Mutating a nanobody against a Niastella vici four helix bundle protein

The target was a four helix bundle protein from Niastella vici: MSINTFLDLEVYQLAHKFAMKIFEITHRFPPEEKYSLTDQIRRSSRSIAVNTAEGWGKRLYVGNFKRHLVDGMGSLEESKSWLLFAKDCNYIAIDIYNQLFAEAEVLGSKLRRLYDNWKDFNT

The starting nanobody, numbered sequentially along its chain: EVQLVESGGGLVQAGGSLRLSCAASGFTFSIYTMYWYRQAPGKEREWVAAIDSDGGTIYADSVKGRFTISRDNSKNTVYLQMNSLKPEDTAVYYCNVDVLISRVYWRDYWGQGTQVTVSS

Backbone model:
């Protein structure tokens, strides 16, 4: 359990995976979504990982780390909403939606646990 | 050589129960989230439940309150207890894991599946 960089954080690894899957599926979205749904879901999904990395960089200040974790949780919920639109617009297959939804639920659970437990790792 | 092997499927009457098992090998089981999915004939595969490395559980709405996912890290096994079974639960049930093969790169693995048939 040696965590030397943000790359060693489980929540970062899961968030990066989620964002890369979003990148791949949105490659096939219609061109008219390029500056709307595609842009928005790519931004929000990447923001989850970026917030965990930025929070890690500020981790000596517990409040700053936790604030970034909350921002990451918010970006995850935004991404889930964009995913629902992508499903309802028929841009993604239902099985792909179901897989991404399951991953989002796991990532959210891990983010919440890191938030609740930060400081316990230092005792 | 990650392997996932499901078992415990069968034919059961509506209202009945079954317990599925998934034996895992070829990776460090205790640190990964394990998933159950199902696929009915002619339908898309759907997520059923997940259990993370800390024992946290998450369920699809369609099975919440009826199904329970659990794990035994000493046996490298994940379970799905299915109660109050309905004909719409008829499907092939798959065990699934994403394994971290380097710092941020993942590989997706699936079992062969086990058939569950619920008769009315």
């Amino acid at each position: 359990m040696s965590i030397n960089t943000f790359l060693d954080l489980e929540v970062y690894q899961l968030a990066h995976k989620f964002a890369m899957k979003i990148f791949e599926i949105t490659h096939r979205f219609p061109p008219e979504e390029k500056y709307s749904l595609t842009d928005q879901i790519r931004r929000s999904s990447r923001s989850i990982a970026v917030n965990t990395a930025e929070g890690w960089g500020k981790r000596l200040y517990v409040g700053n780390f936790k604030r970034h974790l909350v921002d990451g949780m918010g970006s995850l919920e935004e991404s889930k909403s964009w995913l629902l639109f992508a499903k309802d617009c028929n841009y993604i297959a239902i099985d792909i939606y179901n897989q991404l939804f399951a991953e989002a639920e796991v990532l959210g659970s891990k983010l919440r646990r890191l938030y609740d437990n930060w400081k316990d790792f230092n005792t | 050589e990650v392997q996932l092997v499901e078992s415990g499927g069968g034919l059961v009457q509506a209202g009945g129960s079954l317990r599925l098992s998934c034996a895992a090998s070829g990776f460090t089981f205790s640190i990964y989230t394990m998933y159950w999915y199902r696929q009915a004939p002619g339908k898309e595969r759907e997520w059923v439940a997940a259990i993370d490395s800390d024992g946290g559980t998450i369920y699809a709405d369609s099975v919440k309150g009826r199904f329970t996912i659990s794990r035994d890290n000493s046996k490298n096994t994940v379970y799905l207890q299915m109660n109050s079974l309905k004909p719409e639960d008829t499907a092939v049930y798959y065990c699934n894991v994403d394994v971290l093969i380097s710092r941020v790169y993942w590989r997706d693995y699936w079992g062969q599946g086990t058939q569950v048939t619920v008769s009315s």

All structures and binding outcomes here were predicted by computation, and none was measured.

Trial 1. M34A shortened a methionine in the nanobody's CDR1 that had no stable contact with the target. The mutation was predicted to improve binding, and the variant became the parent, the design on which further mutations were made. The alanine made no stable contact either, and nanobody E44 stopped packing against target D95. The contacts did not explain the gain.

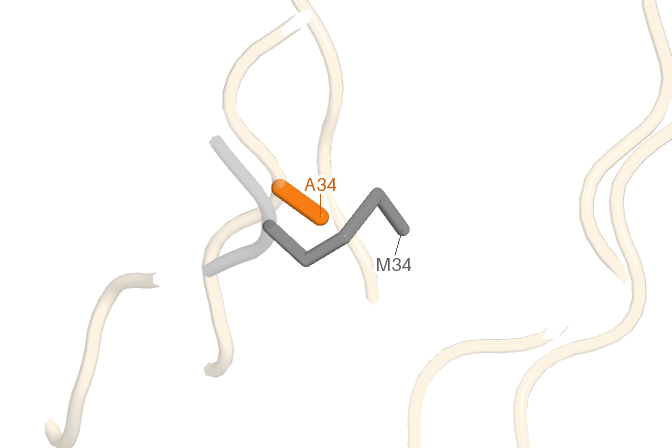
M34A, with the old side chain in gray and the new one in orange; target residues, otherwise blue, are too distant to be drawn. Throughout, dashed lines are the polar contacts of just the one model drawn; the text goes by what most predictions agree on, which may be fewer bonds.

Trial 2. Y35A removed a CDR1 aromatic ring that lay against target A102 and V106. Predicted affinity was far lower, and the parent was kept. The variant could not be placed on the target with confidence. A methyl group probably could not cover the nonpolar stretch of helix that the tyrosine had reached.

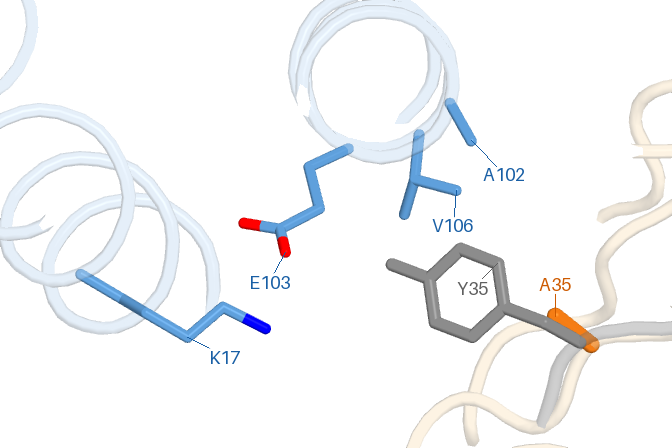
Y35A, overlaid on the parent's pose, with target K17, A102, E103 and V106.

Trial 3. I58V took one carbon from a CDR2 side chain that touched target E105, V106 and S109. The variant came out ahead in the prediction and became the parent. Valine kept E105 and V106 but let go of S109, while nanobody D98 gained packing against target K17. The smaller branched side chain may have let the two surfaces settle together more comfortably.

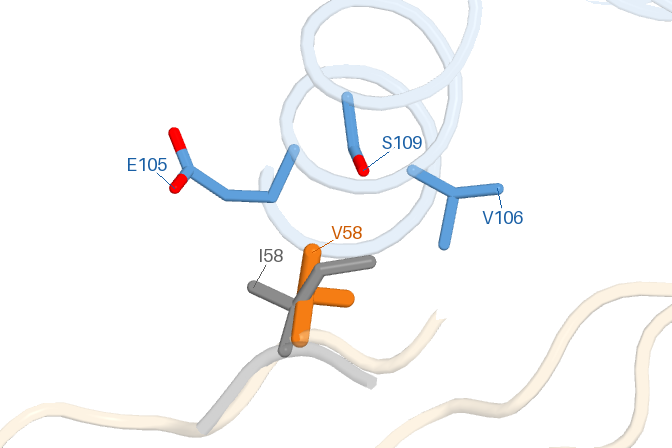
I58V beside target E105, V106 and S109.

Trial 4. Y35V put a branched hydrophobic residue in place of the tyrosine over target A102 and V106. This was predicted to impair binding severely, and it was dropped. No reliable binding arrangement emerged. Being nonpolar was apparently not enough here, perhaps because valine lacks the ring's reach and flat face.

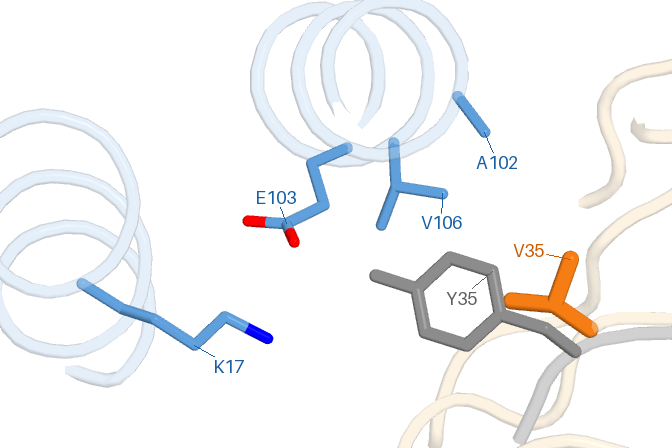
Y35V with target K17, A102, E103 and V106.

Trial 5. F29S+R107K changed one residue in CDR1 and one in CDR3, neither in consistent contact with the target. Predicted affinity was higher, and both mutations passed into the parent. The new residues also lacked stable contacts, but CDR3 regained some seen in the starting design: V104 packed against target Y12, and R103 and W106 formed hydrogen bonds with target Q13 involving backbone atoms. An indirect effect on loop shape was plausible, though neither mutation could be credited alone.

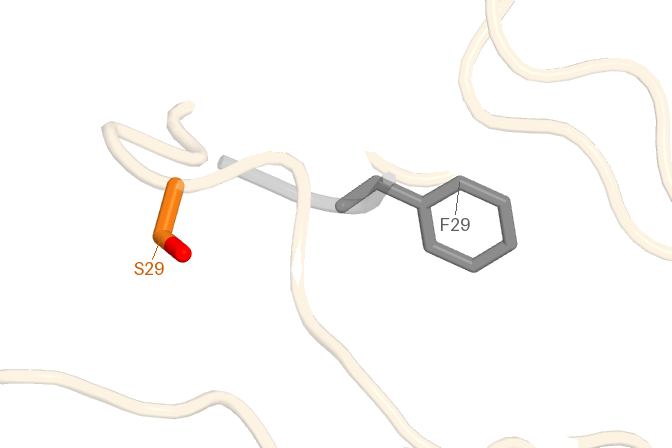
F29S, with the previous nanobody overlaid on the new pose and no target residue near enough to draw.

Trial 6. D52N+D54W replaced two CDR2 aspartates. D52 had formed salt bridges with target K110 and R113, while D54 paired with K110 and sat near the like charge of target E10. The variant came out far behind in the prediction and was discarded. Its position on the target was uncertain. Losing both negative charges opposite a basic patch was a likely cause, although the bulk of tryptophan could also have mattered.

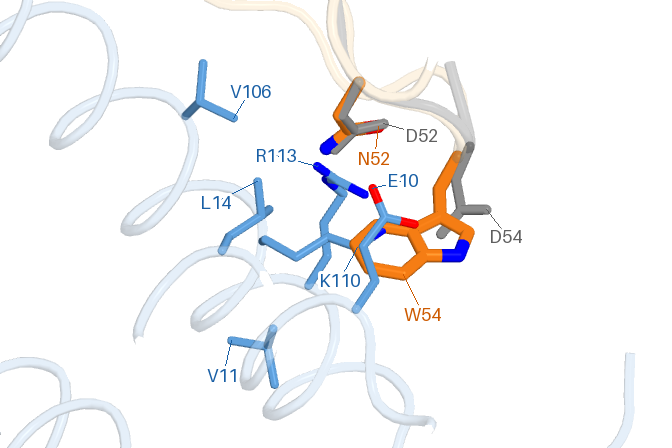
D52N+D54W, overlaid on the parent's pose, with target residues including E10, K110 and R113.

Trial 7. Y35R swapped the ring resting on target A102 and V106 for a long, positively charged side chain. The prediction gave much lower affinity, so the tyrosine stayed. There was no dependable model of the complex. Arginine has reach, but its flexibility and charge probably made it a poor cover for these nonpolar residues.

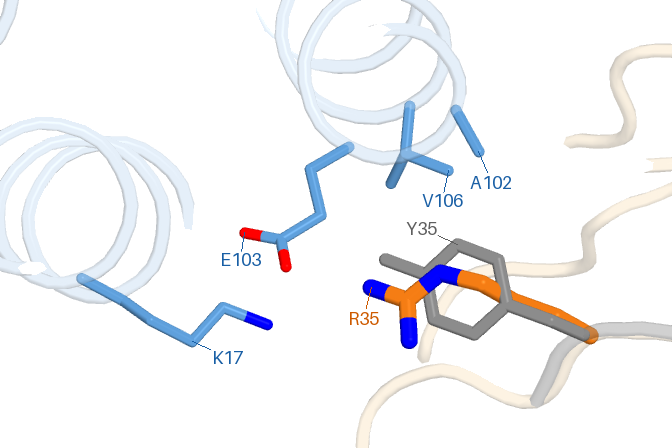
Y35R, overlaid on the parent's pose, with target K17, A102, E103 and V106.

Trial 8. D54L put leucine in place of the CDR2 aspartate that bridged to target K110 near target E10. The mutation was predicted to impair binding and was not kept. Leucine only grazed K110. The salt bridge seemed to be worth more than any relief from repulsion by E10.

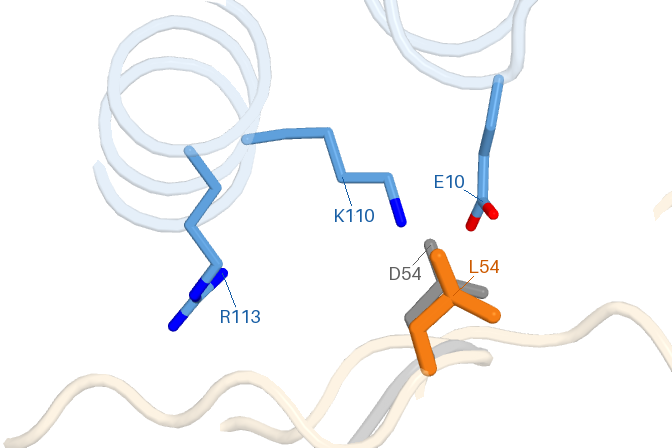
D54L with target E10, K110 and R113.

Trial 9. D98E+L100M made two conservative changes in CDR3. D98 had packed against target K17 and formed a salt bridge with it, close to the acidic target E103, while L100 touched target Q13. Predicted affinity was essentially unchanged, and the parent stayed. The longer glutamate bridged to both target K17 and K21, still near E103, and methionine kept the Q13 contact. Nanobody Y32 gained packing against target E10 and L14, but the CDR3 contacts regained in trial 5 disappeared. The gains and losses may have cancelled.

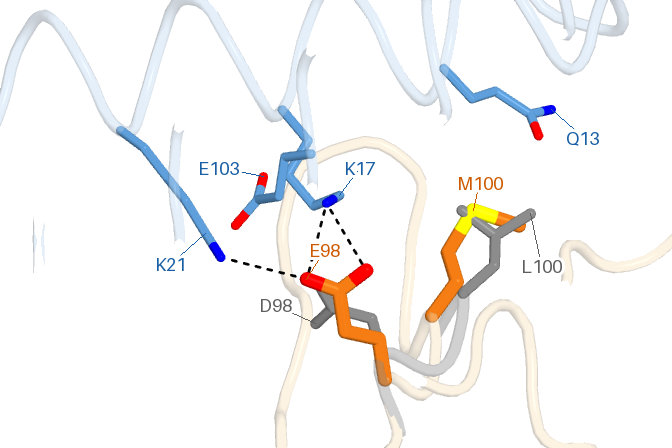
D98E+L100M among target Q13, K17, K21 and E103.

Trial 10. R103T shortened a CDR3 arginine that leaned on target L7 and made a backbone hydrogen bond to target Q13. The variant came out about level in the prediction and was not adopted. Threonine still touched L7, but the hydrogen bond was gone. Neither that bond nor the positive charge appeared essential.

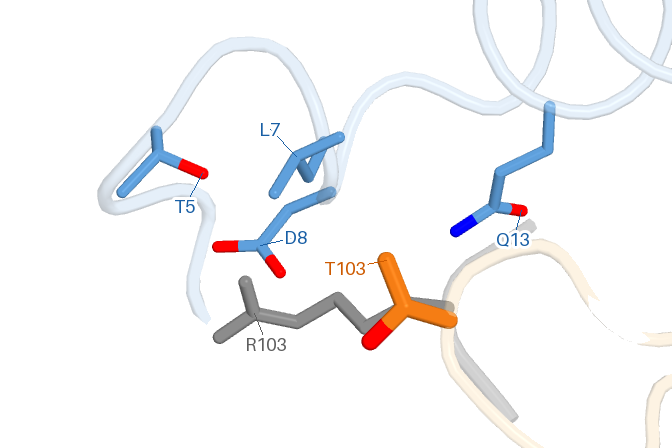
R103T near target T5, L7, D8 and Q13.

Trial 11. Y35T placed a small polar residue where the tyrosine covered target A102 and V106. Predicted affinity was far lower, leaving the parent in place. Threonine made only glancing contact with A102. Nanobody T33 lost target V106, R45 lost its salt bridge to target D95, and D98 stopped packing against target K17. New contacts from nanobody Y32 to target E10 and Q13, and from W106 to target K21, did not compensate. This suggested that the ring also helped seat the surrounding interface.

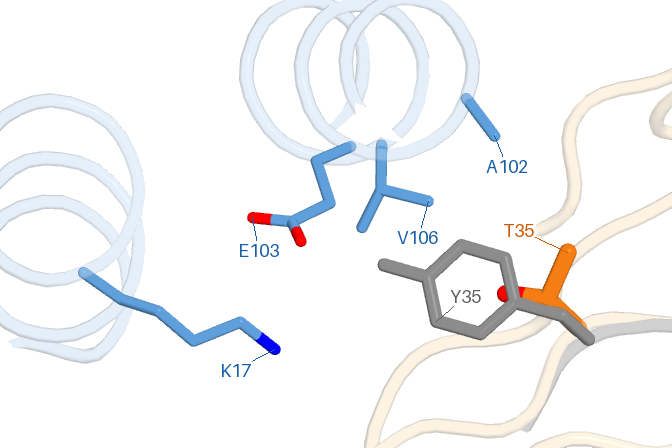
Y35T with target K17, A102, E103 and V106.

Trial 12. Y35W+D98E enlarged the ring over target A102 and V106 and lengthened the acid paired with target K17. Together they were predicted to impair binding greatly, and neither was kept. Tryptophan touched target A102, E103 and V106, and glutamate held the K17 salt bridge. Nanobody Y32 gained target E10, but T33 lost V106 and framework W47 lost target F101 and E105. The larger ring may have pushed its neighbors off the helix. D98E had been tolerated alongside L100M, which pointed toward the tryptophan without isolating it.

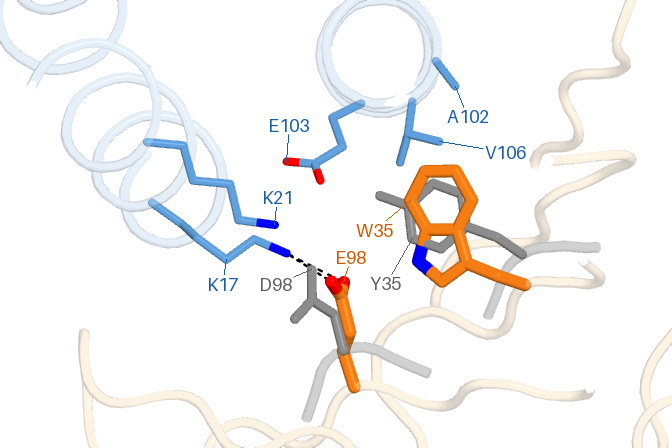
Y35W+D98E with target K17, K21, A102, E103 and V106.

Trial 13. V58N+R103V altered the CDR2 valine against target E105 and V106 and the CDR3 arginine that contacted target L7 and Q13. In the prediction this pair fell far behind the parent and was set aside. The complex was too uncertain to show new contacts. Since position 103 had tolerated threonine, a polar amide at the packing position 58 was the likelier cause, but neither mutation was tested alone.

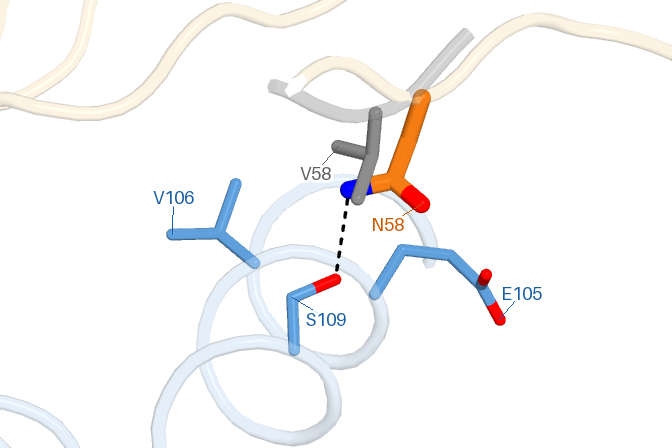
V58N beside target E105, V106 and S109.

Trial 14. T33D+Y35R introduced opposite charges into CDR1, where T33 had touched target V106 and Y35 had covered A102 and V106. Predicted affinity was much lower, and the parent was retained. The nanobody shifted, with D33 forming a salt bridge to target K17 and R35 resting on target Q99 near the like charges of K17 and K21. Nanobody W47 gained target N98 and Q99, and D52 met V106, but framework E44 and R45 lost their hold on target I94, D95 and N98. The charged pair probably did not suit the nonpolar patch, and Y35R alone had already fared very poorly.

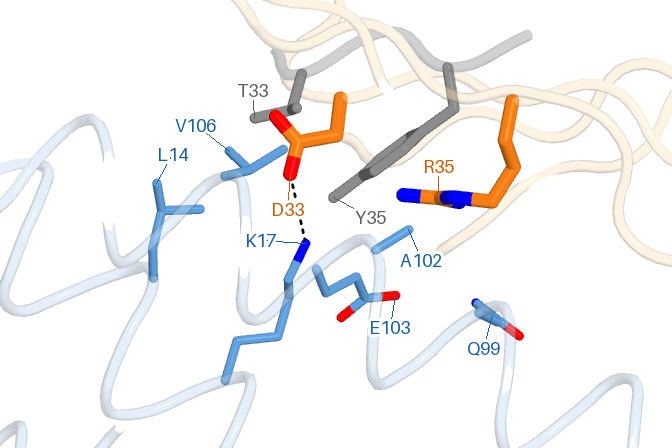
T33D+Y35R with target L14, K17, Q99, A102, E103 and V106.

Trial 15. A34V+D108G changed a CDR1 residue and a CDR3 residue, both without lasting target contacts. The prediction showed little difference in binding, so the parent stood. Neither new residue engaged the target, and nanobody D98 lost its packing against target K17. These positions seemed to allow some variation, at least in this combination.

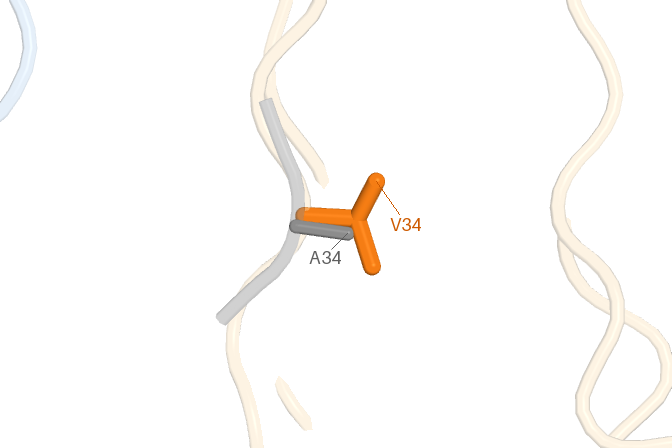
A34V, with no target residue close enough to draw.

Trial 16. V58K replaced the valine against target E105 and V106 with lysine. The mutation was predicted to impair binding sharply and was rejected. No trustworthy placement of the nanobody was found. Although lysine might in principle pair with E105, the site seemed to need compact nonpolar packing, consistent with valine doing better than isoleucine.

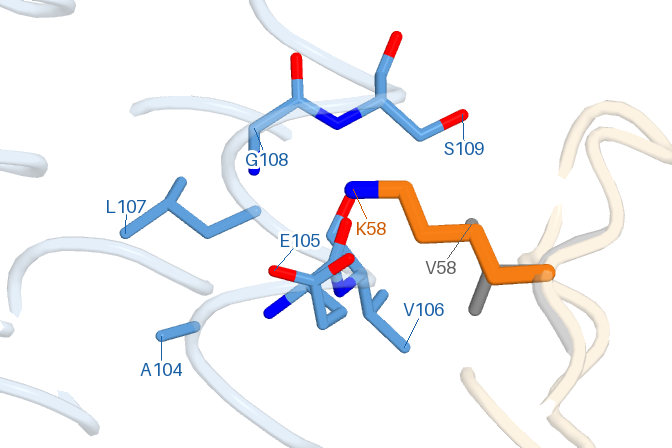
V58K, overlaid on the parent's pose, with target residues A104 through S109.

The best design overall came from trial 5 and carried F29S+M34A+I58V+R107K. It came out far ahead of the starting nanobody in the prediction, with a confidently modelled interface.

Its sequence was: EVQLVESGGGLVQAGGSLRLSCAASGFTSSIYTAYWYRQAPGKEREWVAAIDSDGGTVYADSVKGRFTISRDNSKNTVYLQMNSLKPEDTAVYYCNVDVLISRVYWKDYWGQGTQVTVSS

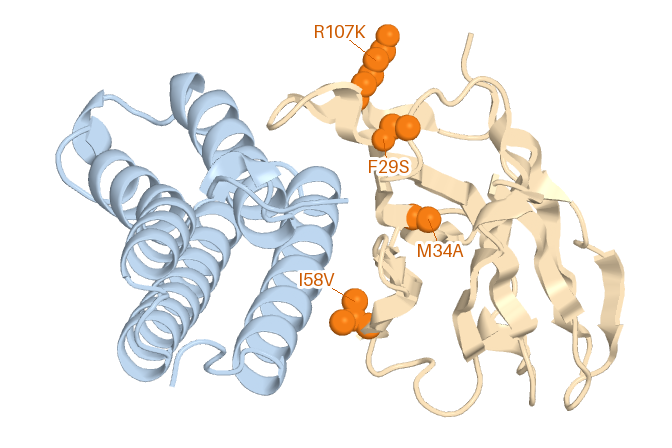
The final complex, with the target in pale blue, the nanobody in pale orange and the side chains that differ from the start as orange spheres.

The predictions favored a binder that fitted closely over target A102 and V106, with tyrosine at nanobody position 35, threonine beside it at 33 and a compact nonpolar valine at 58. They also favored acids facing the target's basic residues: nanobody D52 and D54 toward target K110 and R113, and an acid at 98 toward target K17. Nanobody W47 covered target F101, A102 and E105, and W106 lay against target Q13, L14 and K17, although neither tryptophan was tested by mutation. Nanobody position 103 was more forgiving, and residues outside the interface offered gains too. The changes to avoid, by these predictions, were a smaller or charged residue at 35 and probably a larger ring, a charged or probably even a polar residue at 58, and removal of the CDR2 acids.